# Mutations in a minibinder against an arthropod phosphotyrosine phosphatase

The target is a low molecular weight phosphotyrosine protein phosphatase from Arthropoda.

Target sequence: MSNTKKKALFICLGNICRSPIAEGVFQKTVNDLNLGDEWEIDSAAIGGWHVGNPPDWRALDTLKKHNVPYNNHARQITAADFNYYDYIFGMDEANMKDLNKRAPKDSKAKLLLFGDFDPQGDRIIRDPYYDSDSKGFEKCYEQSVRCSKGFLEHIQKEEK

Starting binder sequence: GRERIMREARAYLRREGVSPAARREAERIIRRIIAARGDEEARYDLMKELKDHLMEHMPGNHNPFDLLRYIRENN

All structures and effects reported here are computed predictions, plausible but untested by experiment.

## Helices 3 and 4 against the target's aromatic loops

The first mutant of the binder is p.Tyr44Ile/p.Met55Asn, with both sites in helix 3. Tyr44 lies against target Arg126, Asp127, Tyr130 and Asp131 and hydrogen-bonds to the Asp127 backbone, while Met55 rests on target Trp49. Predicted affinity falls sharply, and the starting design remains the incumbent. No reliable binding position emerges, perhaps because isoleucine lacks tyrosine's ring and hydroxyl, and asparagine is a short, polar partner for tryptophan.

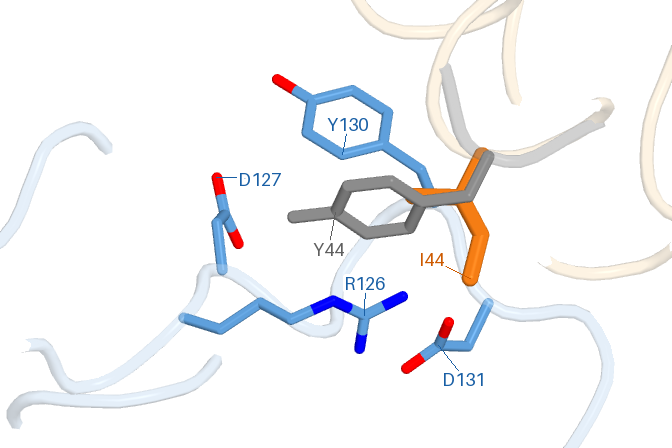
Mutation p.Tyr44Ile is overlaid on the incumbent's pose, with the old side chain gray, the new one orange, and target Arg126, Asp127, Tyr130 and Asp131 blue. Only one of the repeated predictions is pictured each time, with dashes for its possible hydrogen bonds; some don't hold up in repeat predictions, and the text doesn't count them.

In p.Arg43Gln/p.Phe65Met, the outgoing arginine grazes target Ser132, and the phenylalanine, in helix 4, sits among target Trp49, His50 and Tyr129. This is a much poorer predicted binder, and its placement is uncertain. Losing a rigid ring from an aromatic cluster is the likelier cause, although the mutations are not separated.

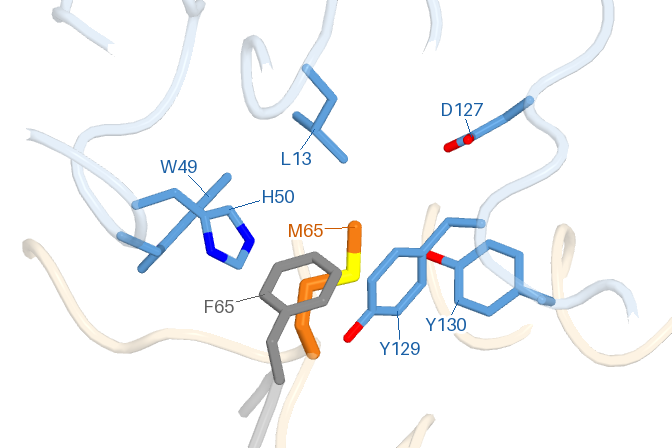
Mutation p.Phe65Met is shown with target residues including Trp49, His50 and Tyr129.

Mutant p.Met47Pro/p.Lys48Ile replaces two helix 3 residues that lean on target Tyr130. Predicted affinity drops steeply, leaving no dependable picture of the complex. Proline within a helix removes a backbone hydrogen bond and may distort this face, masking any effect of isoleucine.

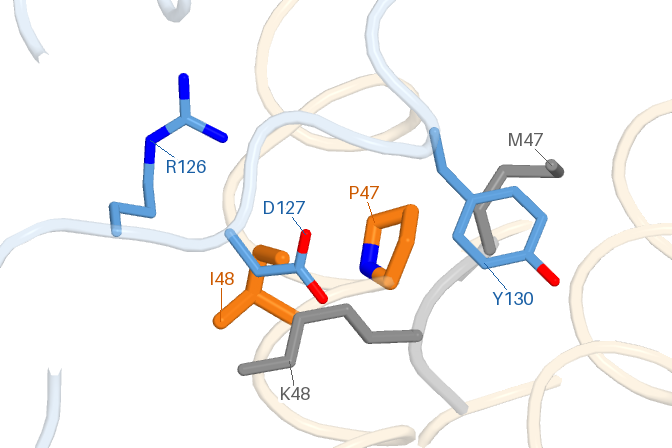
Mutations p.Met47Pro/p.Lys48Ile appear beside target Arg126, Asp127 and Tyr130.

Along the same helix, p.Arg43Ile/p.Lys48Glu/p.Lys51Leu/p.Met55Ile alters the light contact with target Ser132, both lysines on target Tyr130 and the methionine on target Trp49. The result is a far poorer predicted binder with no clear docking position. Removing three positive charges and adding a negative one may be unfavorable near target Asp127 and Asp131.

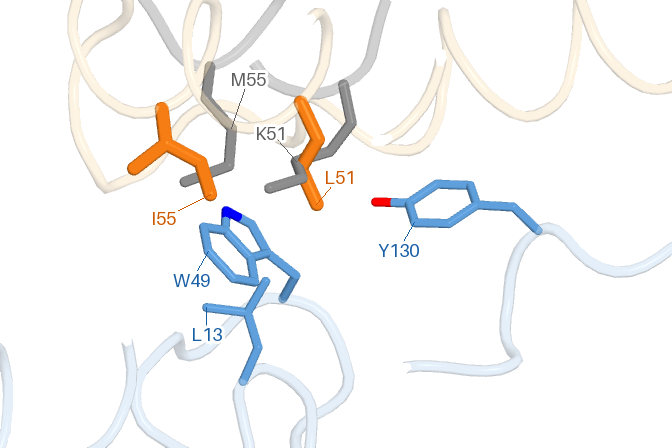
Mutations p.Lys51Leu/p.Met55Ile are drawn with target Leu13, Trp49 and Tyr130.

Mutant p.Arg43Ile/p.Lys48Arg/p.Pro64Asp/p.Arg69Leu spans both helices. Lys48 and Pro64 pack against target Tyr130 and Trp49, respectively, while Arg43 and Arg69 skim target Ser132 and Tyr129. Predicted affinity falls a long way, and the new contacts cannot be assigned. One plausible cost is a charged aspartate where the proline ring offers the tryptophan a nonpolar surface.

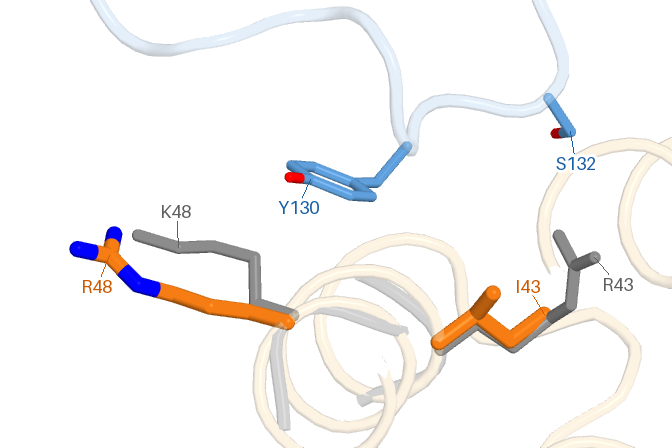
Mutations p.Arg43Ile/p.Lys48Arg are overlaid on the incumbent's pose near target Tyr130 and Ser132.

## Helix 3 and the surrounding scaffold

Mutant p.Ala11Arg/p.Lys48Val pairs a helix 1 site that has no lasting target contact with the lysine on target Tyr130. Predicted affinity rises, and this mutant becomes the incumbent. Val48 keeps the Tyr130 contact, and Arg11 stays out of the interface. A compact nonpolar side chain may suit the ring better than a flexible lysine, though Arg11 could also help through the binder's fold or charge.

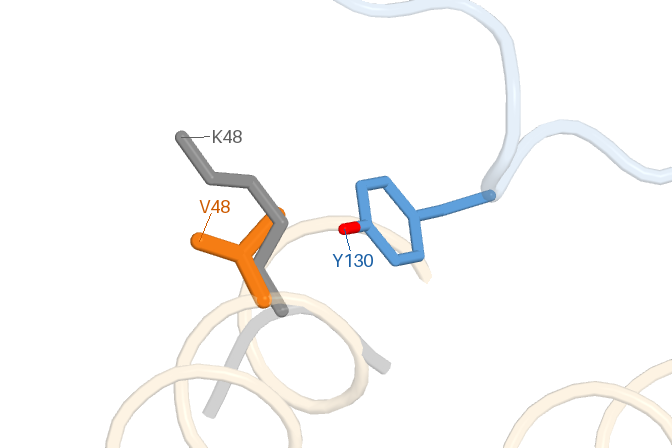
Mutation p.Lys48Val is shown beside target Tyr130.

In p.Glu8Ala/p.Met55Ile/p.Pro59Glu/p.Arg69Ala, Met55 rests on target Trp49 and Arg69 brushes target Tyr129; Glu8 in helix 1 and Pro59 in a loop make no regular contact. This is a better predicted binder, and all four mutations are carried forward. Ile55 still meets Trp49, Ala69 remains marginal, and the other two stay clear. Isoleucine may give the tryptophan a firmer surface, but the contacts do not explain the gain. Its presence here suggests that the earlier loss involving Ile55 arises from the accompanying mutations.

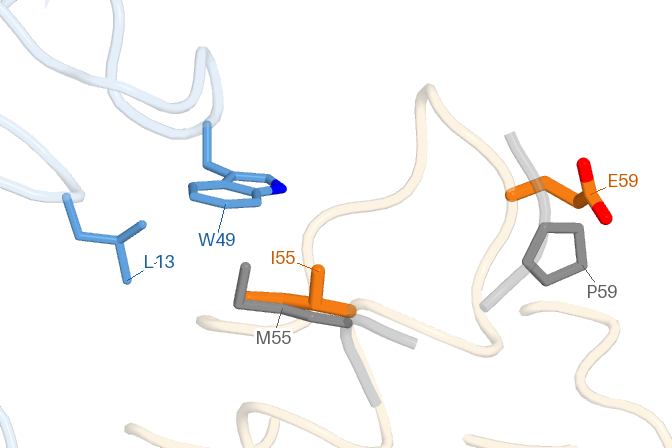
Mutations p.Met55Ile/p.Pro59Glu appear with target Leu13 and Trp49.

Mutant p.Arg2Lys/p.Glu40Ala/p.Leu46Ala/p.His62Gln changes the periphery. In the incumbent, Glu40 only grazes target Ser132 and the loop residue His62 grazes target Trp49, while Arg2 and Leu46 have no persistent target partner. Predicted affinity is essentially unchanged, so the incumbent stays. Ala40 loses its faint contact and Gln62 keeps one, suggesting that these edge positions contribute little.

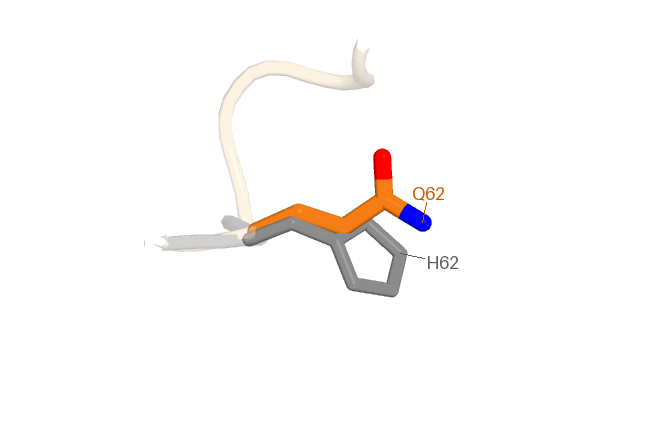
Mutation p.His62Gln is shown with no target residue near enough to draw.

## Helix 4 and the adjoining loop

Mutant p.Arg43Gln/p.Pro64Val/p.Leu68Met/p.Arg72Thr removes Pro64 from target Trp49 and changes the glancing contacts of Arg43 (target Tyr130 and Ser132) and Leu68 (target Tyr129). Arg72 lies along target Tyr129 and Tyr130 and hydrogen-bonds to the Tyr129 backbone, close to the like charge of target Arg58. Predicted affinity falls heavily, with no trustworthy bound arrangement. Threonine is probably too short to reproduce the Arg72 contacts, though the other mutations may share the cost.

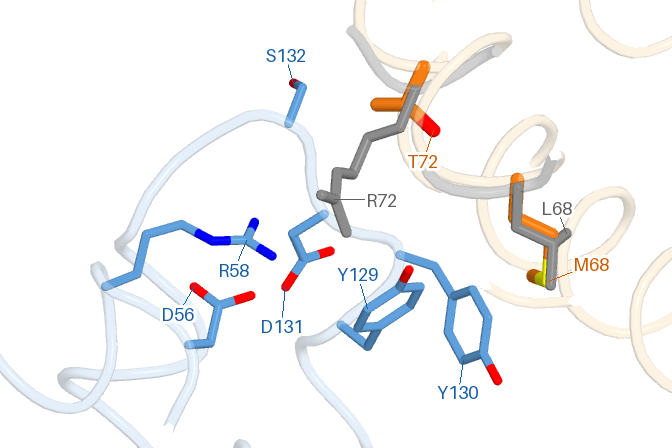
Mutations p.Leu68Met/p.Arg72Thr are overlaid on the incumbent's pose, with target residues including Asp56, Arg58, Tyr129 and Tyr130.

With p.Glu40Asp/p.Val48Thr/p.Ile55Leu/p.Phe65Gln, the first site lightly touches target Ser132, and the next two cover target Tyr130 and Trp49. Phe65 fits among target Trp49, His50 and Tyr129, with a backbone hydrogen bond to Tyr129. The mutant is a far poorer predicted binder and cannot be placed with confidence. Polar groups at positions 48 and 65 likely match these aromatic surfaces badly.

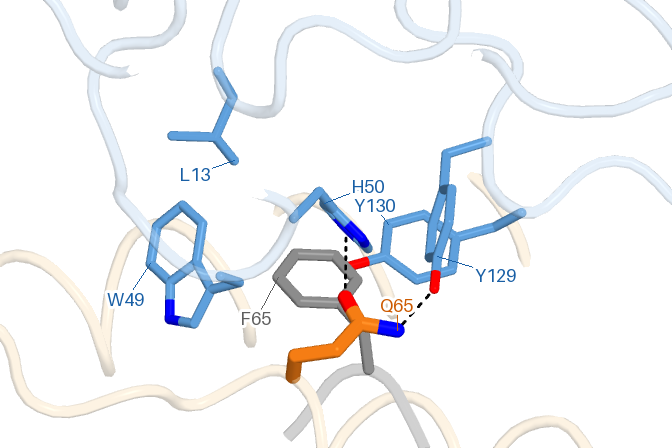
Mutation p.Phe65Gln is drawn among target Leu13, Trp49, His50, Tyr129 and Tyr130.

Mutant p.Ile30Val/p.Glu40Ala/p.His62Gln/p.Asp66Pro revisits the faint contacts of Glu40 with target Ser132 and His62 with target Trp49. Ile30 in helix 2 and Asp66 in helix 4 have no consistent contact. Predicted affinity rises, making this the new incumbent. Of the new residues only Gln62 touches the target, lightly, and binder Asn63 loses its hydrogen bond to the Trp49 backbone, so the contacts offer no explanation. Ala40 and Gln62 also occur in the neutral mutant, which points tentatively to Val30 or Pro66. Proline in the first turn of helix 4 might steady the neighboring Phe65.

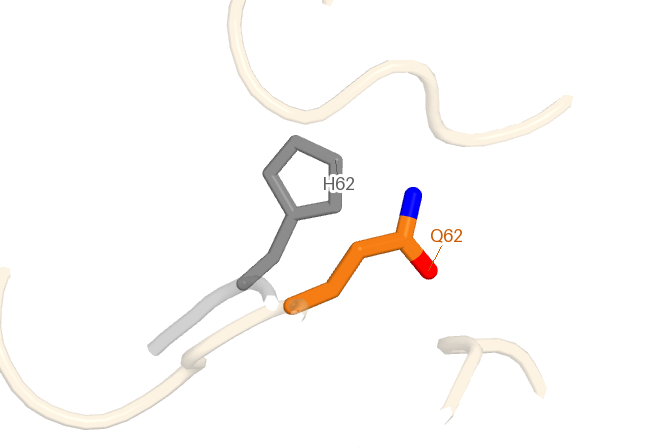
Mutation p.His62Gln appears without target residues, none being close enough to include.

In p.Arg43Thr/p.Ile55Val/p.Pro64Ile/p.Phe65Met, the outgoing Arg43 now hydrogen-bonds to target Ser132. The other three residues meet target Trp49, and Phe65 also reaches target His50 and Tyr129. A large fall in predicted affinity follows. Val55, Ile64 and Met65 keep their packing partners, but Thr43 leaves Ser132 and the backbone hydrogen bond from position 65 disappears. Binder Asn63 and Arg72 also lose contact with target Trp49 and Asp131, respectively, suggesting a looser fit throughout.

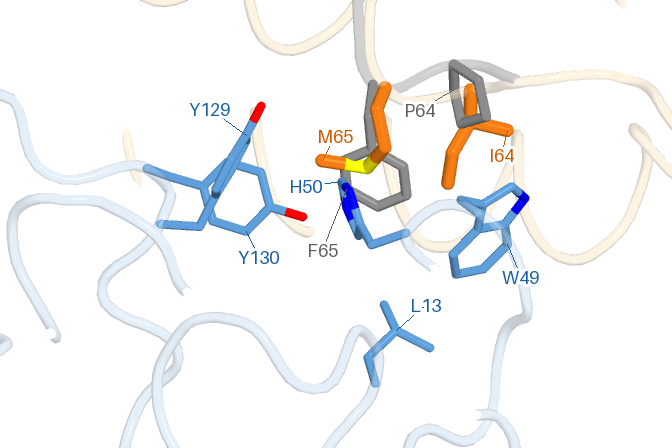
Mutations p.Pro64Ile/p.Phe65Met are shown with target residues including Trp49, His50 and Tyr129.

## The surface facing target Leu13 and Tyr130

Mutant p.Lys51Tyr/p.Ile55Thr/p.Asn63Pro/p.Leu68Ile replaces the lysine that spans target Leu13 and Tyr130, two residues on target Trp49, and a leucine at the fringe of target Tyr129 and Tyr130. It is a much poorer predicted binder, without a well-defined bound position. Tyrosine may crowd the site, threonine reduces the nonpolar surface, and proline may reshape the loop.

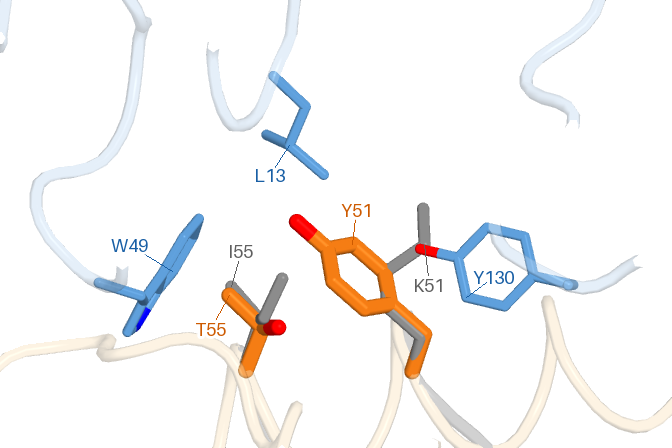
Mutations p.Lys51Tyr/p.Ile55Thr are overlaid on the incumbent's pose beside target Leu13, Trp49 and Tyr130.

Mutant p.Arg43Leu/p.Val48Tyr/p.Lys51Tyr/p.Leu68Trp changes the same Lys51 and Leu68 contacts, along with Val48 on target Tyr130 and the Arg43 hydrogen bond to target Ser132. Predicted affinity falls far below that of the incumbent, and the docking is unresolved. Three added aromatic side chains may be more than the space around Tyr130 can hold.

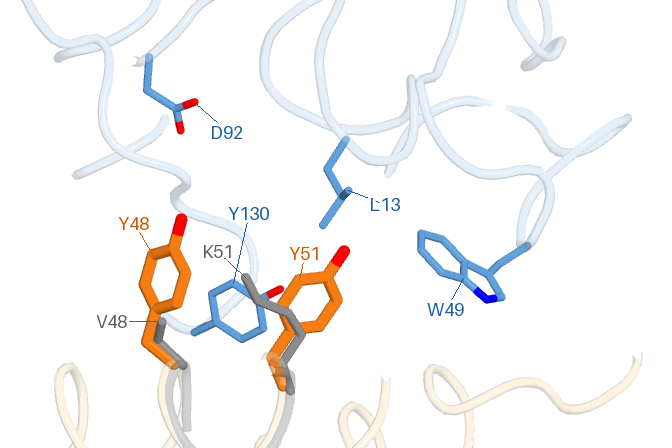
Mutations p.Val48Tyr/p.Lys51Tyr are overlaid on the incumbent's pose with target Leu13, Trp49, Asp92 and Tyr130.

## Contacts around target Trp49, Tyr129 and Asp131

Mutant p.Phe65His/p.Arg72Ile alters the ring among target Trp49, His50 and Tyr129 and the arginine along target Tyr129, Tyr130 and Asp131. Predicted affinity declines sharply. His65 retains its packing partners and Ile72 still meets both tyrosines, but both positions lose their hydrogen bonds to Tyr129, and Ile72 misses Asp131. Any relief of repulsion from target Arg58 seems outweighed by these losses or by histidine's smaller, more polar ring.

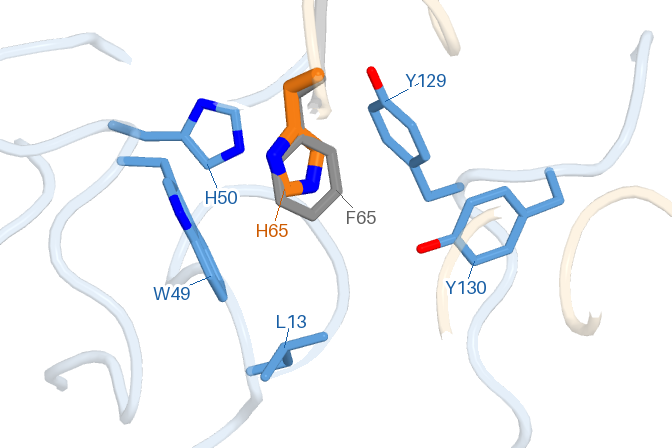
Mutation p.Phe65His appears among target Leu13, Trp49, His50, Tyr129 and Tyr130.

In p.Met47Glu/p.Asn63Ala/p.Pro64Ile/p.Leu68Met, the original Met47 lies on target Tyr130, Asn63 and Pro64 contact target Trp49, and Leu68 skims target Tyr129 and Tyr130. A far poorer predicted binder results, with no credible placement. Burying glutamate against an aromatic ring is probably costly, and replacing proline may loosen the start of helix 4.

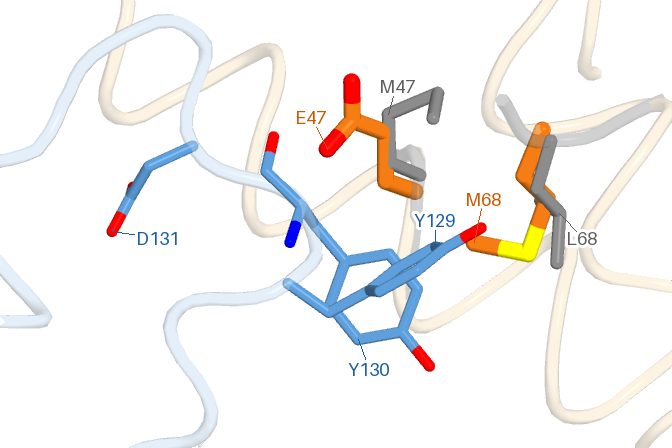
Mutations p.Met47Glu/p.Leu68Met are overlaid on the incumbent's pose near target Tyr129, Tyr130 and Asp131.

Mutant p.Arg43Thr/p.Tyr44Glu/p.Ile55Val/p.Arg72Leu changes Ile55 on target Trp49 and three residues that hydrogen-bond to the target: Arg43 to Ser132, Tyr44 to Asp127 and Arg72 to Tyr129. Predicted affinity plunges, and the new contacts are uncertain. All three bonds are probably lost, and Glu44 would bring negative charge toward target Asp127 and Asp131.

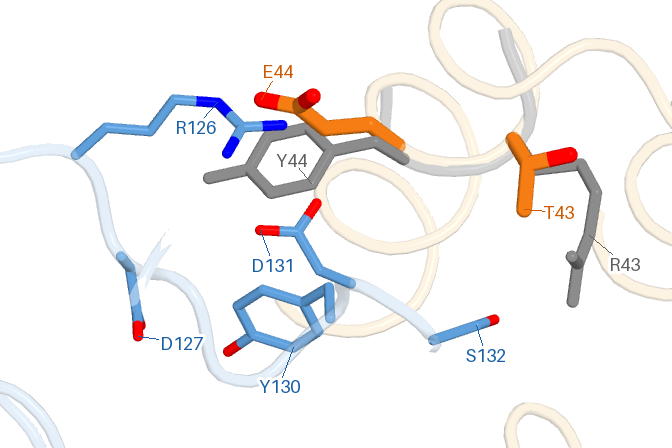
Mutations p.Arg43Thr/p.Tyr44Glu are overlaid on the incumbent's pose with target Arg126, Asp127, Tyr130, Asp131 and Ser132.

Mutant p.Lys51Ile/p.Asn63Val/p.Pro64Trp/p.Leu68Met replaces Lys51 on target Leu13 and Tyr130, Asn63 and Pro64 on target Trp49, and the marginal Leu68. This is a much poorer predicted binder, lacking a convincing bound orientation. Tryptophan may be too bulky for the proline site, and isoleucine may lack lysine's reach.

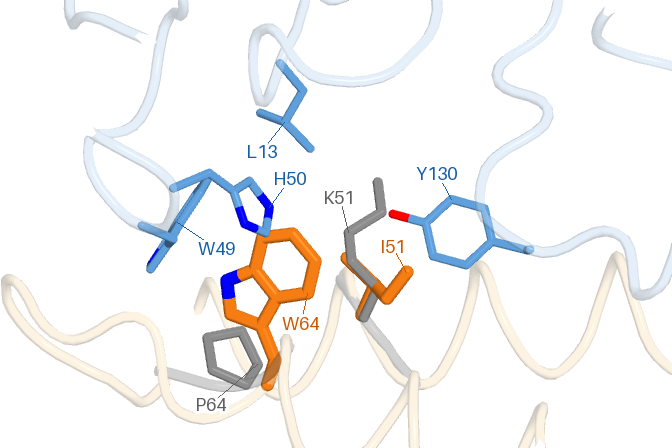
Mutations p.Lys51Ile/p.Pro64Trp are overlaid on the incumbent's pose beside target Leu13, Trp49, His50 and Tyr130.

## The whole interface

The best design carries p.Glu8Ala/p.Ala11Arg/p.Ile30Val/p.Glu40Ala/p.Lys48Val/p.Met55Ile/p.Pro59Glu/p.His62Gln/p.Asp66Pro/p.Arg69Ala. It is a far better predicted binder than the starting design, and its interface is modelled with confidence.

Final binder sequence: GRERIMRAARRYLRREGVSPAARREAERIVRRIIAARGDAEARYDLMVELKDHLIEHMEGNQNPFPLLAYIRENN

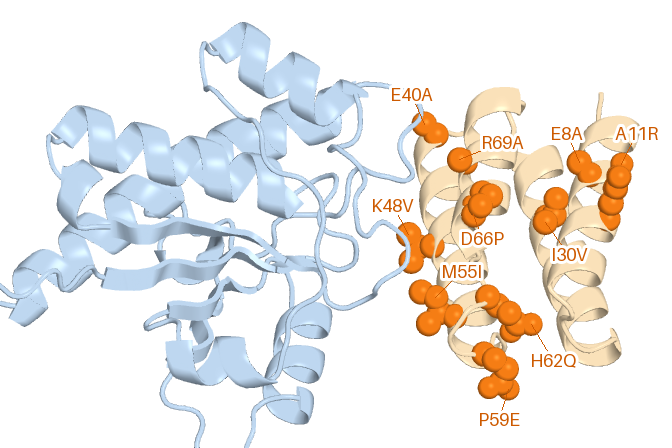
The final complex shows the target in pale blue, the binder in pale orange, and side chains that differ from the start as orange spheres.

The predictions favor a binder that covers the target's loop aromatics, chiefly Trp49, Tyr129 and Tyr130, with closely fitting side chains. Against Tyr130, they favor nonpolar Met47, compact Val48 and the long chain of Lys51. Against Trp49, they favor nonpolar Ile55 and Pro64 alongside Asn63, with the Phe65 ring extending to target His50 and Tyr129. Binder Arg43, Tyr44 and Arg72 supply the reach and polar groups for hydrogen bonds to target Ser132 and the backbones of target Asp127 and Tyr129.

The predictions disfavor mutants that put acidic or short polar residues on the nonpolar contacts, add bulky rings at positions 48, 51, 64 or 68, or place proline within helix 3. Every mutant that replaces Tyr44, Met47, Lys51, Pro64, Phe65 or Arg72 is a much poorer predicted binder, although none of these changes is tested alone. The predicted gains come from keeping those residues while combining modest nonpolar substitutions at positions 48 and 55 with changes outside the main contacts.